Engineer: The target is a MarR family DNA-binding transcriptional regulator from Bacillota, possibly just one domain of it.

Target sequence: MEKNVTIGQVNAAIYRNIQMLLSSTLNDLDIKNGQYDFFLVISLWEGLSQKELSEHLHISKSTTAKAVKNLTEKGYVRRQKDERDGRIEHLYLTEKGREKSPFVQSIFQKIIDVSTKGLSQTEITQLLTLMQKVLDNIISENMLLSEKEYENE

Starting nanobody, numbered sequentially along the chain: QVQLQESGGGLVMTGGSLRLSCAVSGRLSSKSSMAWFRQAPGKEREFVSGMYWRSEATYSADSVKDRFTISRDKTKNTVYLQMNSLKPEDTAVYYCAATDKLLDFGDFTEGNFEYWGQGTQVTVSS

Predicted structure:
Amino acid sequence: MEKNVTIGQVNAAIYRNIQMLLSSTLNDLDIKNGQYDFFLVISLWEGLSQKELSEHLHISKSTTAKAVKNLTEKGYVRRQKDERDGRIEHLYLTEKGREKSPFVQSIFQKIIDVSTKGLSQTEITQLLTLMQKVLDNIISENMLLSEKEYENE
Amino acid sequence: QVQLQESGGGLVMTGGSLRLSCAVSGRLSSKSSMAWFRQAPGKEREFVSGMYWRSEATYSADSVKDRFTISRDKTKNTVYLQMNSLKPEDTAVYYCAATDKLLDFGDFTEGNFEYWGQGTQVTVSS
């Protein structure tokens, strides 16, 4: 059994189960599975650009655009064009979004508490360091594949 | 560019309360975060409580989350740490810190903080 498959299987299962927790506790917000993270990040850093949001979450520009569009249509997020460069859009919560953001943040707090139960601070730090290395390896490989694709054209 | 100065430390009895202040000189952006860290003698500096600047969302270490509250005064450019139900193990030098790095929720890692105050001593006696 390949080590990457084992890491990938556990990581995918963790992600799916976190999404299940979010959906069951936040179902009244009518936010699509996988889009709660976008809401959370915008709620922490209002004024962040759509590009910065994509980069922070390591999610494609097109997927980010779809999530922002959905959150906007649901009335949680509003866009504001940059005063100097109209191609840049800054993201803010609406009044409706700000009303809900403390509850969303509290659920993410609960997920952190539940998922780290029984782990020491040292173990959490080590786990995050190792997971970051795995993430960096995957991101680097994706960048190499993109460069290779460009060169063969 | 950003300078931080802590105040309000001192000697306090077990079970008492104390409020630390951090005066911020310079300009923090909507993407900034602030945090309190502490270092007891002979120990590594550890995270205490943090706040996302614009949203004022907070996150606190498990050991203090029911006793310590981080807040800010929007008019004075000042961050506070309200410490209640103090214990001898809370004895430490407390540092105010700031960063312009975008932190994940709850990810107040010391290495991400660029600006630090000089610290203020808190001593909790029995």

Analyst: Every structure and binding outcome here is a computed prediction, and none has been checked by experiment.

Engineer: The first mutant combines R54Y and Y59S in the binder's CDR2. R54 rests against target E46, and Y59 lies on target Q109 and I112. What happens?

Analyst: It ranks lower than the starting design, which remains the running best. No reliable binding pose emerges, so there are no new contacts to read. Serine may be too small to cover Q109 and I112, or tyrosine may fit poorly beside E46; the pair doesn't separate these possibilities.

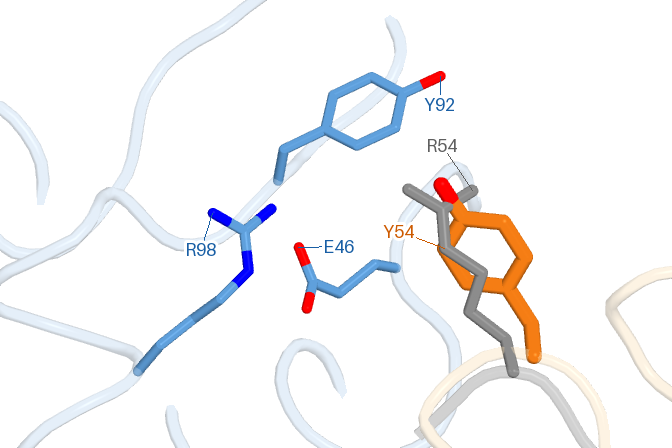
R54Y is shown with target E46, Y92 and R98, with the old side chain gray, the new one orange and target residues blue. These views use one predicted model apiece and draw its polar contacts as dashes; the text follows the consensus of the predictions, so the two can differ.

Engineer: What about R54Q together with K31R? Binder K31, in CDR1, forms a salt bridge with target E52.

Analyst: Predicted affinity is higher, and both swaps enter the running best. R31 keeps the salt bridge and also leans on target L48. Q54 stays against target E46 and adds a hydrogen bond to its backbone. Arginine's reach and glutamine's amide plausibly suit this loop of the target, though either swap could supply the gain.

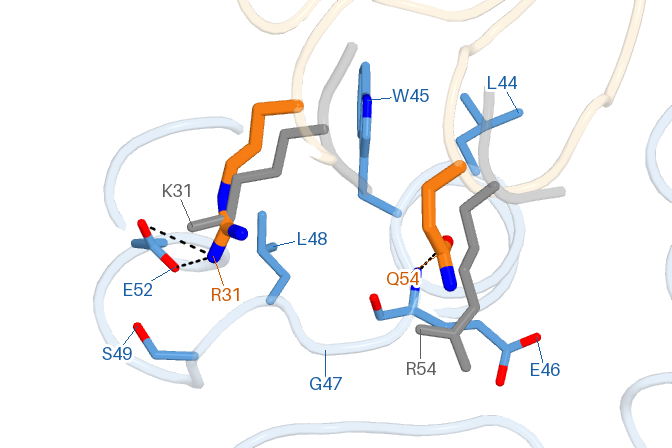
K31R and R54Q are shown with target E46, L48, E52 and their neighbors.

Engineer: Binder S55, in CDR2, nestles against target L44 and hydrogen-bonds to its backbone. How does S55Y fare?

Analyst: It ranks far lower than the running best, and the binder can't be placed with confidence. Serine's short side chain lets it sit close to the target backbone, where there is probably no room for an aromatic ring.

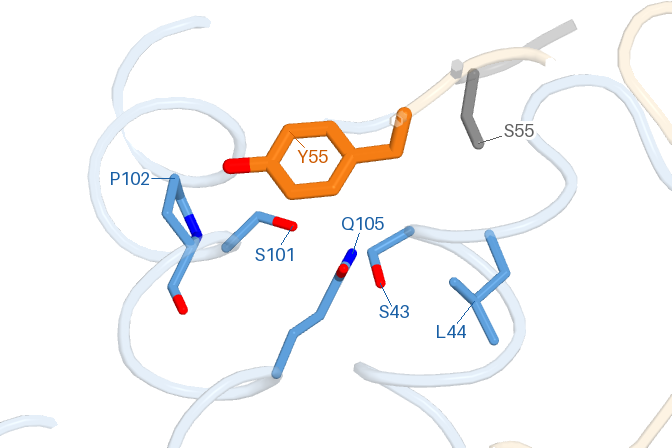
S55Y is shown with target S43, L44, S101, P102 and Q105.

Engineer: Take Y59N with G106N. Binder Y59 covers target Q109 and I112, while G106, in CDR3, only grazes I112.

Analyst: The pair is predicted to impair binding. N59 hardly reaches Q109, while N106 settles against target I112 and L128. Binder T58 gains a backbone hydrogen bond to Q109, and binder L102 meets target H56, but these additions don't compensate. Losing the tyrosine ring could be the cost, as could putting a polar amide against hydrophobic side chains.

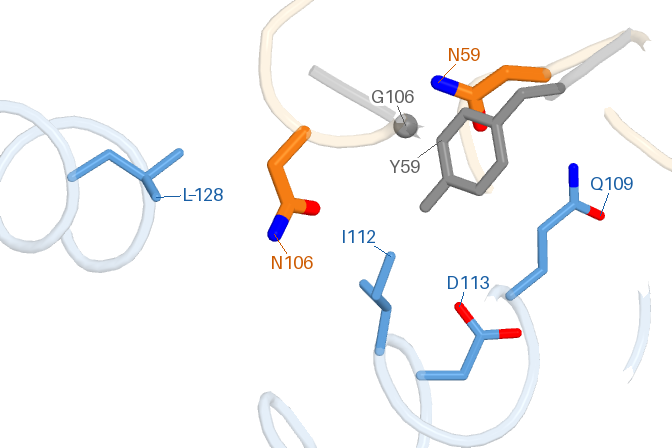
Y59N and G106N are shown with target Q109, I112, D113 and L128.

Engineer: Binder F105, in CDR3, sits among target L40, L44, Q105, F108, Q109 and I112. What does F105S do?

Analyst: Predicted affinity is much lower, with no dependable pose. The phenyl ring fills a largely hydrophobic site between target helices. A small polar serine would leave that space empty, so F105 looks like an anchor.

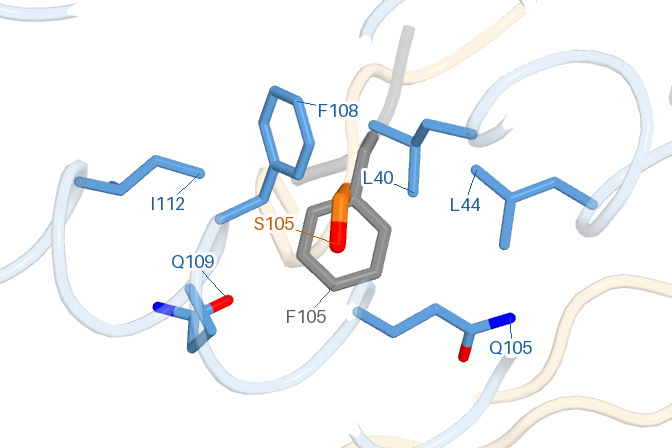
F105S is shown with target L40, L44, Q105, F108, Q109 and I112.

Engineer: And E114D? That CDR3 glutamate has no lasting contact with the target.

Analyst: The swap is predicted to be neutral, so the running best stands. Aspartate makes no lasting contact either. Shortening a side chain away from the interface while keeping its charge presumably changes little.

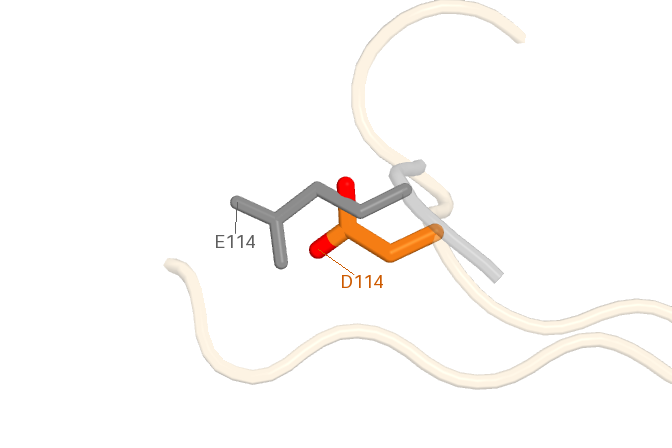
E114D is shown with no target residue near enough to draw.

Engineer: Binder L103, also in CDR3, just brushes target L44, W45 and H56. How does L103D compare?

Analyst: It is predicted to be strongly deleterious, and no convincing pose remains. Leucine's light contacts don't explain so large an effect. A negative charge may be costly beside the target's hydrophobic L44 and W45, or may disturb a loop that already carries binder D104.

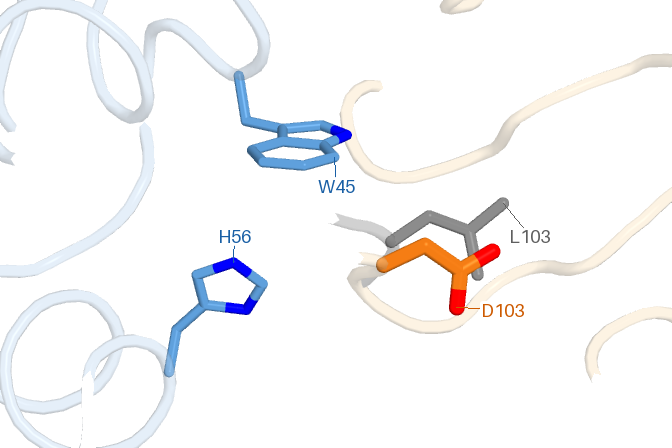
L103D is shown with target W45 and H56.

Engineer: Consider L102M and D107Y, both in CDR3. In the running best, L102 lies against target W45 and L48, and D107 has no consistent partner.

Analyst: This mutant is predicted to improve binding and becomes the running best. M102 keeps W45 and trades L48 for target H56. Y107 reaches target L128, although binder F105 loses its contact with target I112. Flexible methionine may fit well around W45, and an aromatic ring suits leucine better than an acid does, but the credit can't be divided.

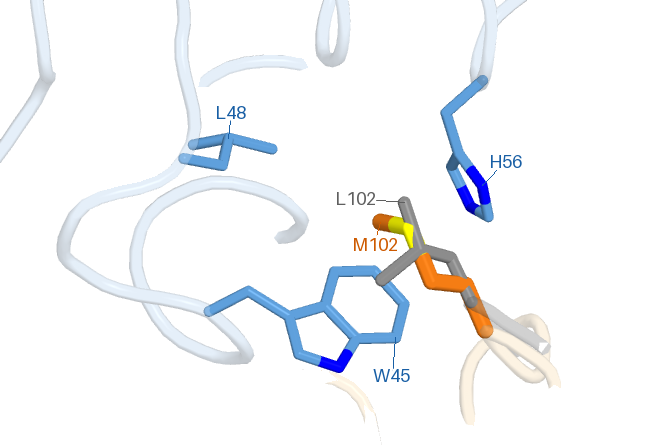
L102M is shown with target W45, L48 and H56.

Engineer: Binder L103 now makes only a glancing contact with target W45. What about L103P?

Analyst: It ranks about level with the running best, so leucine stays. Proline touches W45 just as lightly. The position apparently doesn't need leucine itself, which suggests that aspartate's trouble comes from what it introduces, probably its charge.

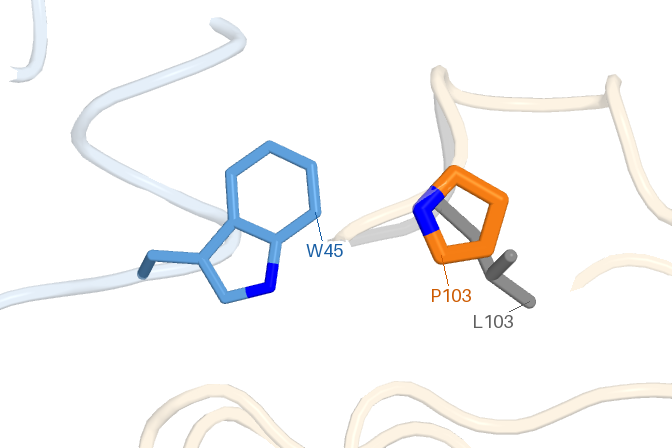
L103P is shown with target W45.

Engineer: Suppose L103H comes with F105L. Binder L103 skims target W45, and F105 contacts target L40, L44, Q105, F108 and Q109.

Analyst: Predicted affinity is lower. H103 presses against W45 and makes a backbone hydrogen bond with it. L105 occupies much the same site, gaining target I112 but losing Q105. Binder Q54 also loses its hydrogen bond to target E46, and binder Y59 leaves I112. Leucine may fill the site less well than phenylalanine, though histidine could share the blame.

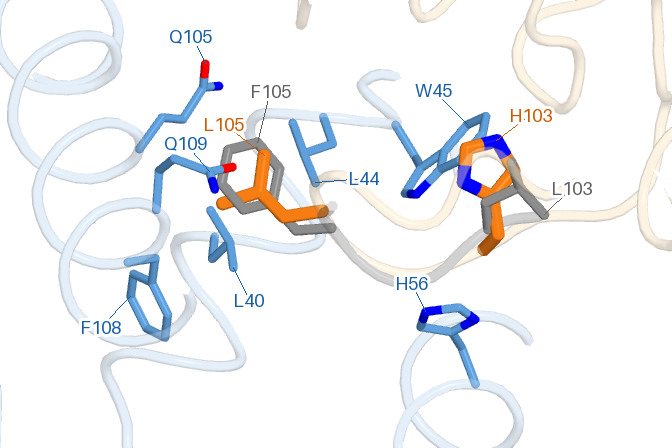
L103H and F105L are shown with target L40, L44, W45, H56, Q105, F108 and Q109.

Engineer: Binder Y107 rests on target L128. What follows from removing its hydroxyl with Y107F?

Analyst: That is predicted to be beneficial, and F107 joins the running best. The ring still rests on L128. Binder T58 gains a backbone hydrogen bond to target Q109, and binder F105 regains target I112, while binder Q54 and Y59 lose their packing against target E46 and I112, respectively. A wholly nonpolar ring probably suits this hydrophobic spot and may let the binder settle differently.

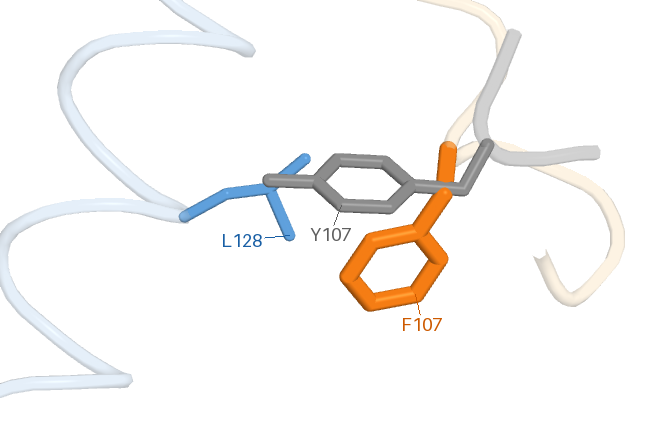
Y107F is shown with target L128.

Engineer: Binder D104, in CDR3, lies against target H56 and hydrogen-bonds to it. How does D104G do?

Analyst: Predicted affinity is essentially unchanged, and D104 is retained. Glycine gives up H56 and only brushes target W45. The hydrogen bond seems to add little overall, perhaps because water serves those polar groups about as well.

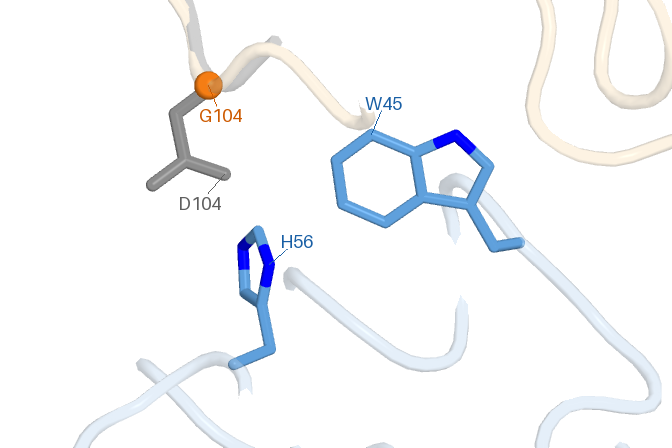
D104G is shown with target W45 and H56.

Engineer: Now A57T with L103P. Binder A57, in CDR2, lightly touches target L44 and Q105, and L103 lightly touches target W45.

Analyst: The combination ranks far lower. T57 fits against L44 and Q105 and hydrogen-bonds to Q105, while P103 still grazes W45. However, the hydrogen bonds from binder T58 to target Q109 and from binder Y59 to target D113 disappear. Proline was neutral in an earlier background, so suspicion falls on the branched threonine displacing its neighbors.

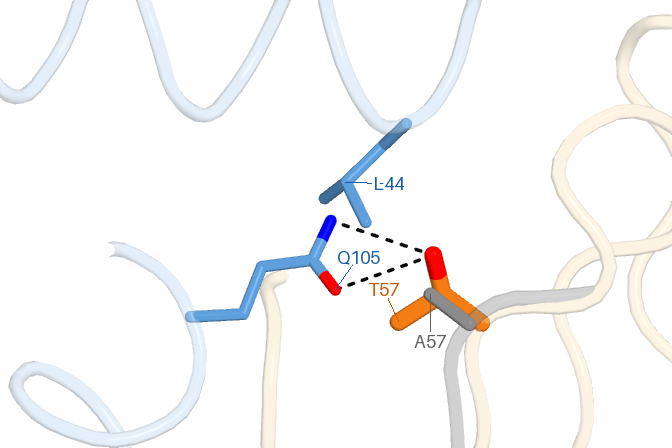
A57T is shown with target L44 and Q105.

Engineer: What about T109I plus E114D in CDR3? Binder T109 sits at the fringe of target T125 and L128, and E114 has no regular contact.

Analyst: The mutant ranks about the same, and neither swap is kept. I109 makes fuller contact with T125 and L128, D114 stays uninvolved, and binder F105 loses target F108. The extra packing at the edge may simply offset that loss.

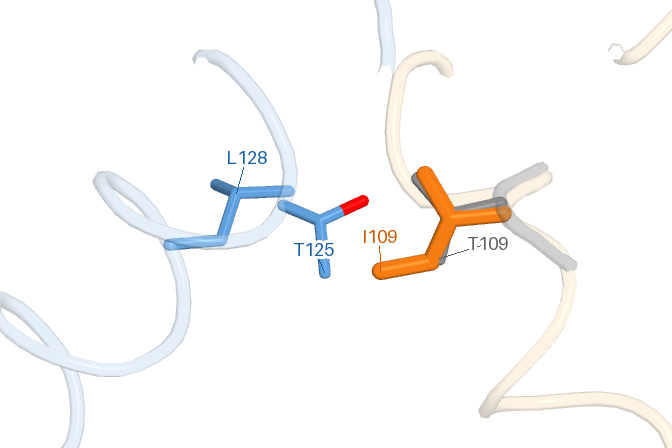
T109I is shown with target T125 and L128.

Engineer: In CDR1, take S30Y and R31N. Binder S30 grazes target W45, and R31 holds the salt bridge to target E52.

Analyst: Together they are predicted to impair binding. Y30 lies across target W45 and L48 and hydrogen-bonds to E52, while N31 makes only faint contact with W45. The likely cost is the salt bridge, which a neutral hydrogen bond may not replace, though neither swap is isolated.

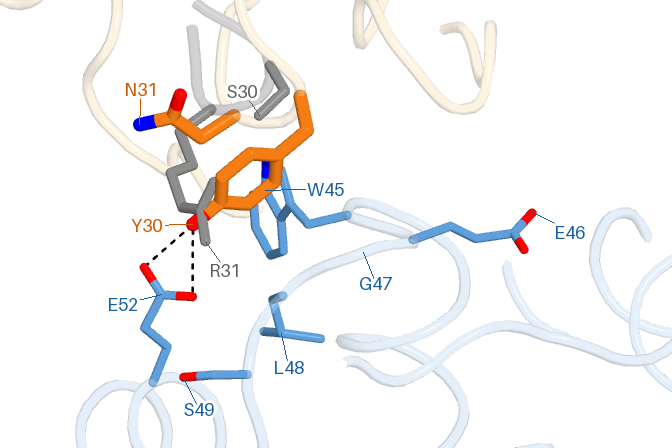
S30Y and R31N are shown with target W45, L48, E52 and their neighbors.

Engineer: And A57T by itself, replacing the alanine that just reaches target L44 and Q105?

Analyst: It ranks lower than the running best, though less sharply than with L103P. Threonine again contacts both residues and hydrogen-bonds to Q105, and binder T58 again loses its backbone hydrogen bond to target Q109. So this swap is unfavorable alone, probably because its bulk shifts the adjoining backbone. The contacts don't settle why proline deepens the drop.

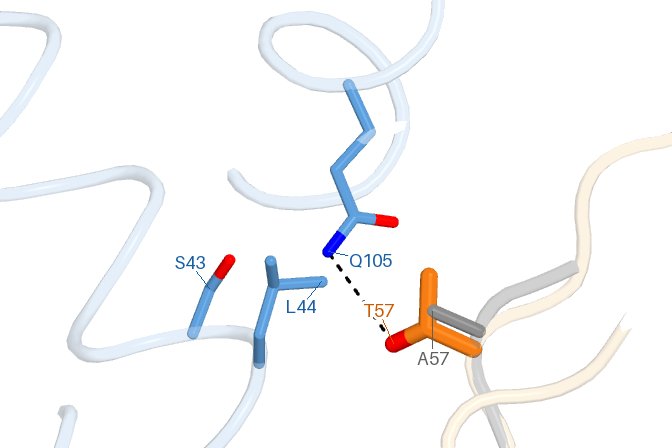
A57T is shown with target S43, L44 and Q105.

Engineer: How about L103Y with G106L? Binder L103 is in slight contact with target W45, as G106 is with target I112 and L128.

Analyst: The pair is predicted to be deleterious. Y103 still only skims W45, L106 lodges against I112, and binder F105 loses target F108. That loss also occurs in a neutral mutant, so it isn't a full explanation. The loop may need glycine's small size or flexibility at 106, which would fit the G106N mutant too, but both come with another swap.

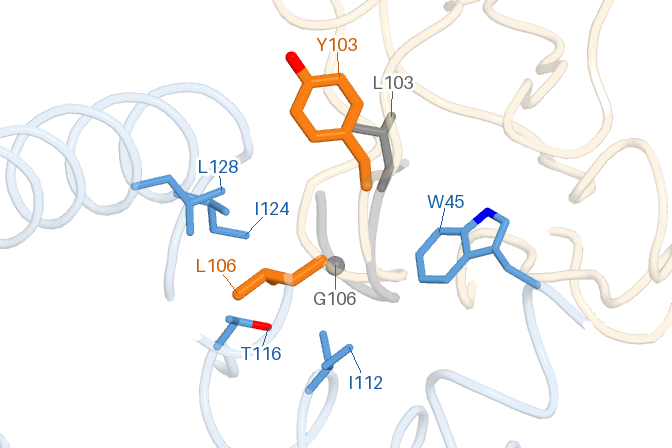
L103Y and G106L are shown with target W45, I112, T116, I124 and L128.

Engineer: Which design is best overall?

Analyst: The one carrying K31R, R54Q, L102M and D107F, the last reached through tyrosine. It ranks far higher than the starting design, and its interface is predicted with confidence.

Final sequence: QVQLQESGGGLVMTGGSLRLSCAVSGRLSSRSSMAWFRQAPGKEREFVSGMYWQSEATYSADSVKDRFTISRDKTKNTVYLQMNSLKPEDTAVYYCAATDKMLDFGFFTEGNFEYWGQGTQVTVSS

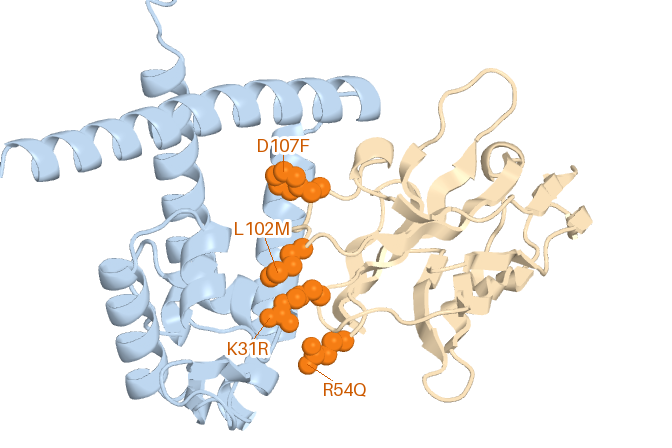
The whole final complex is shown with the target pale blue, the binder pale orange and the side chains that differ from the start as orange spheres.

Engineer: So what does this target want from a binder?

Analyst: The predictions favor a hydrophobic center, with phenylalanine at binder 105 among target L40, L44, F108 and I112, and another at 107 against target L128. Binder Y52 covers target L44 and W45, and M102 also lies on W45.

Around that center, they favor a positive side chain at binder 31 for target E52, glutamine at 54 for the backbone of target E46, and small residues at 55 and 57 beside target L44. Binder Y59 appears worth keeping against target Q109 and D113. The framework adds a salt bridge from binder K65 to D113 and hydrogen bonds from binder E44 and the F47 backbone to target T122 and Q121, though no swap probes these.

Binder positions 104, 109 and 114 tolerate the changes tried. The predictions argue against a small polar residue at 105, aspartate at 103, added bulk at 55 or 57 and, less certainly, replacing G106. A new contact is favored only when the rest of the interface can accommodate it.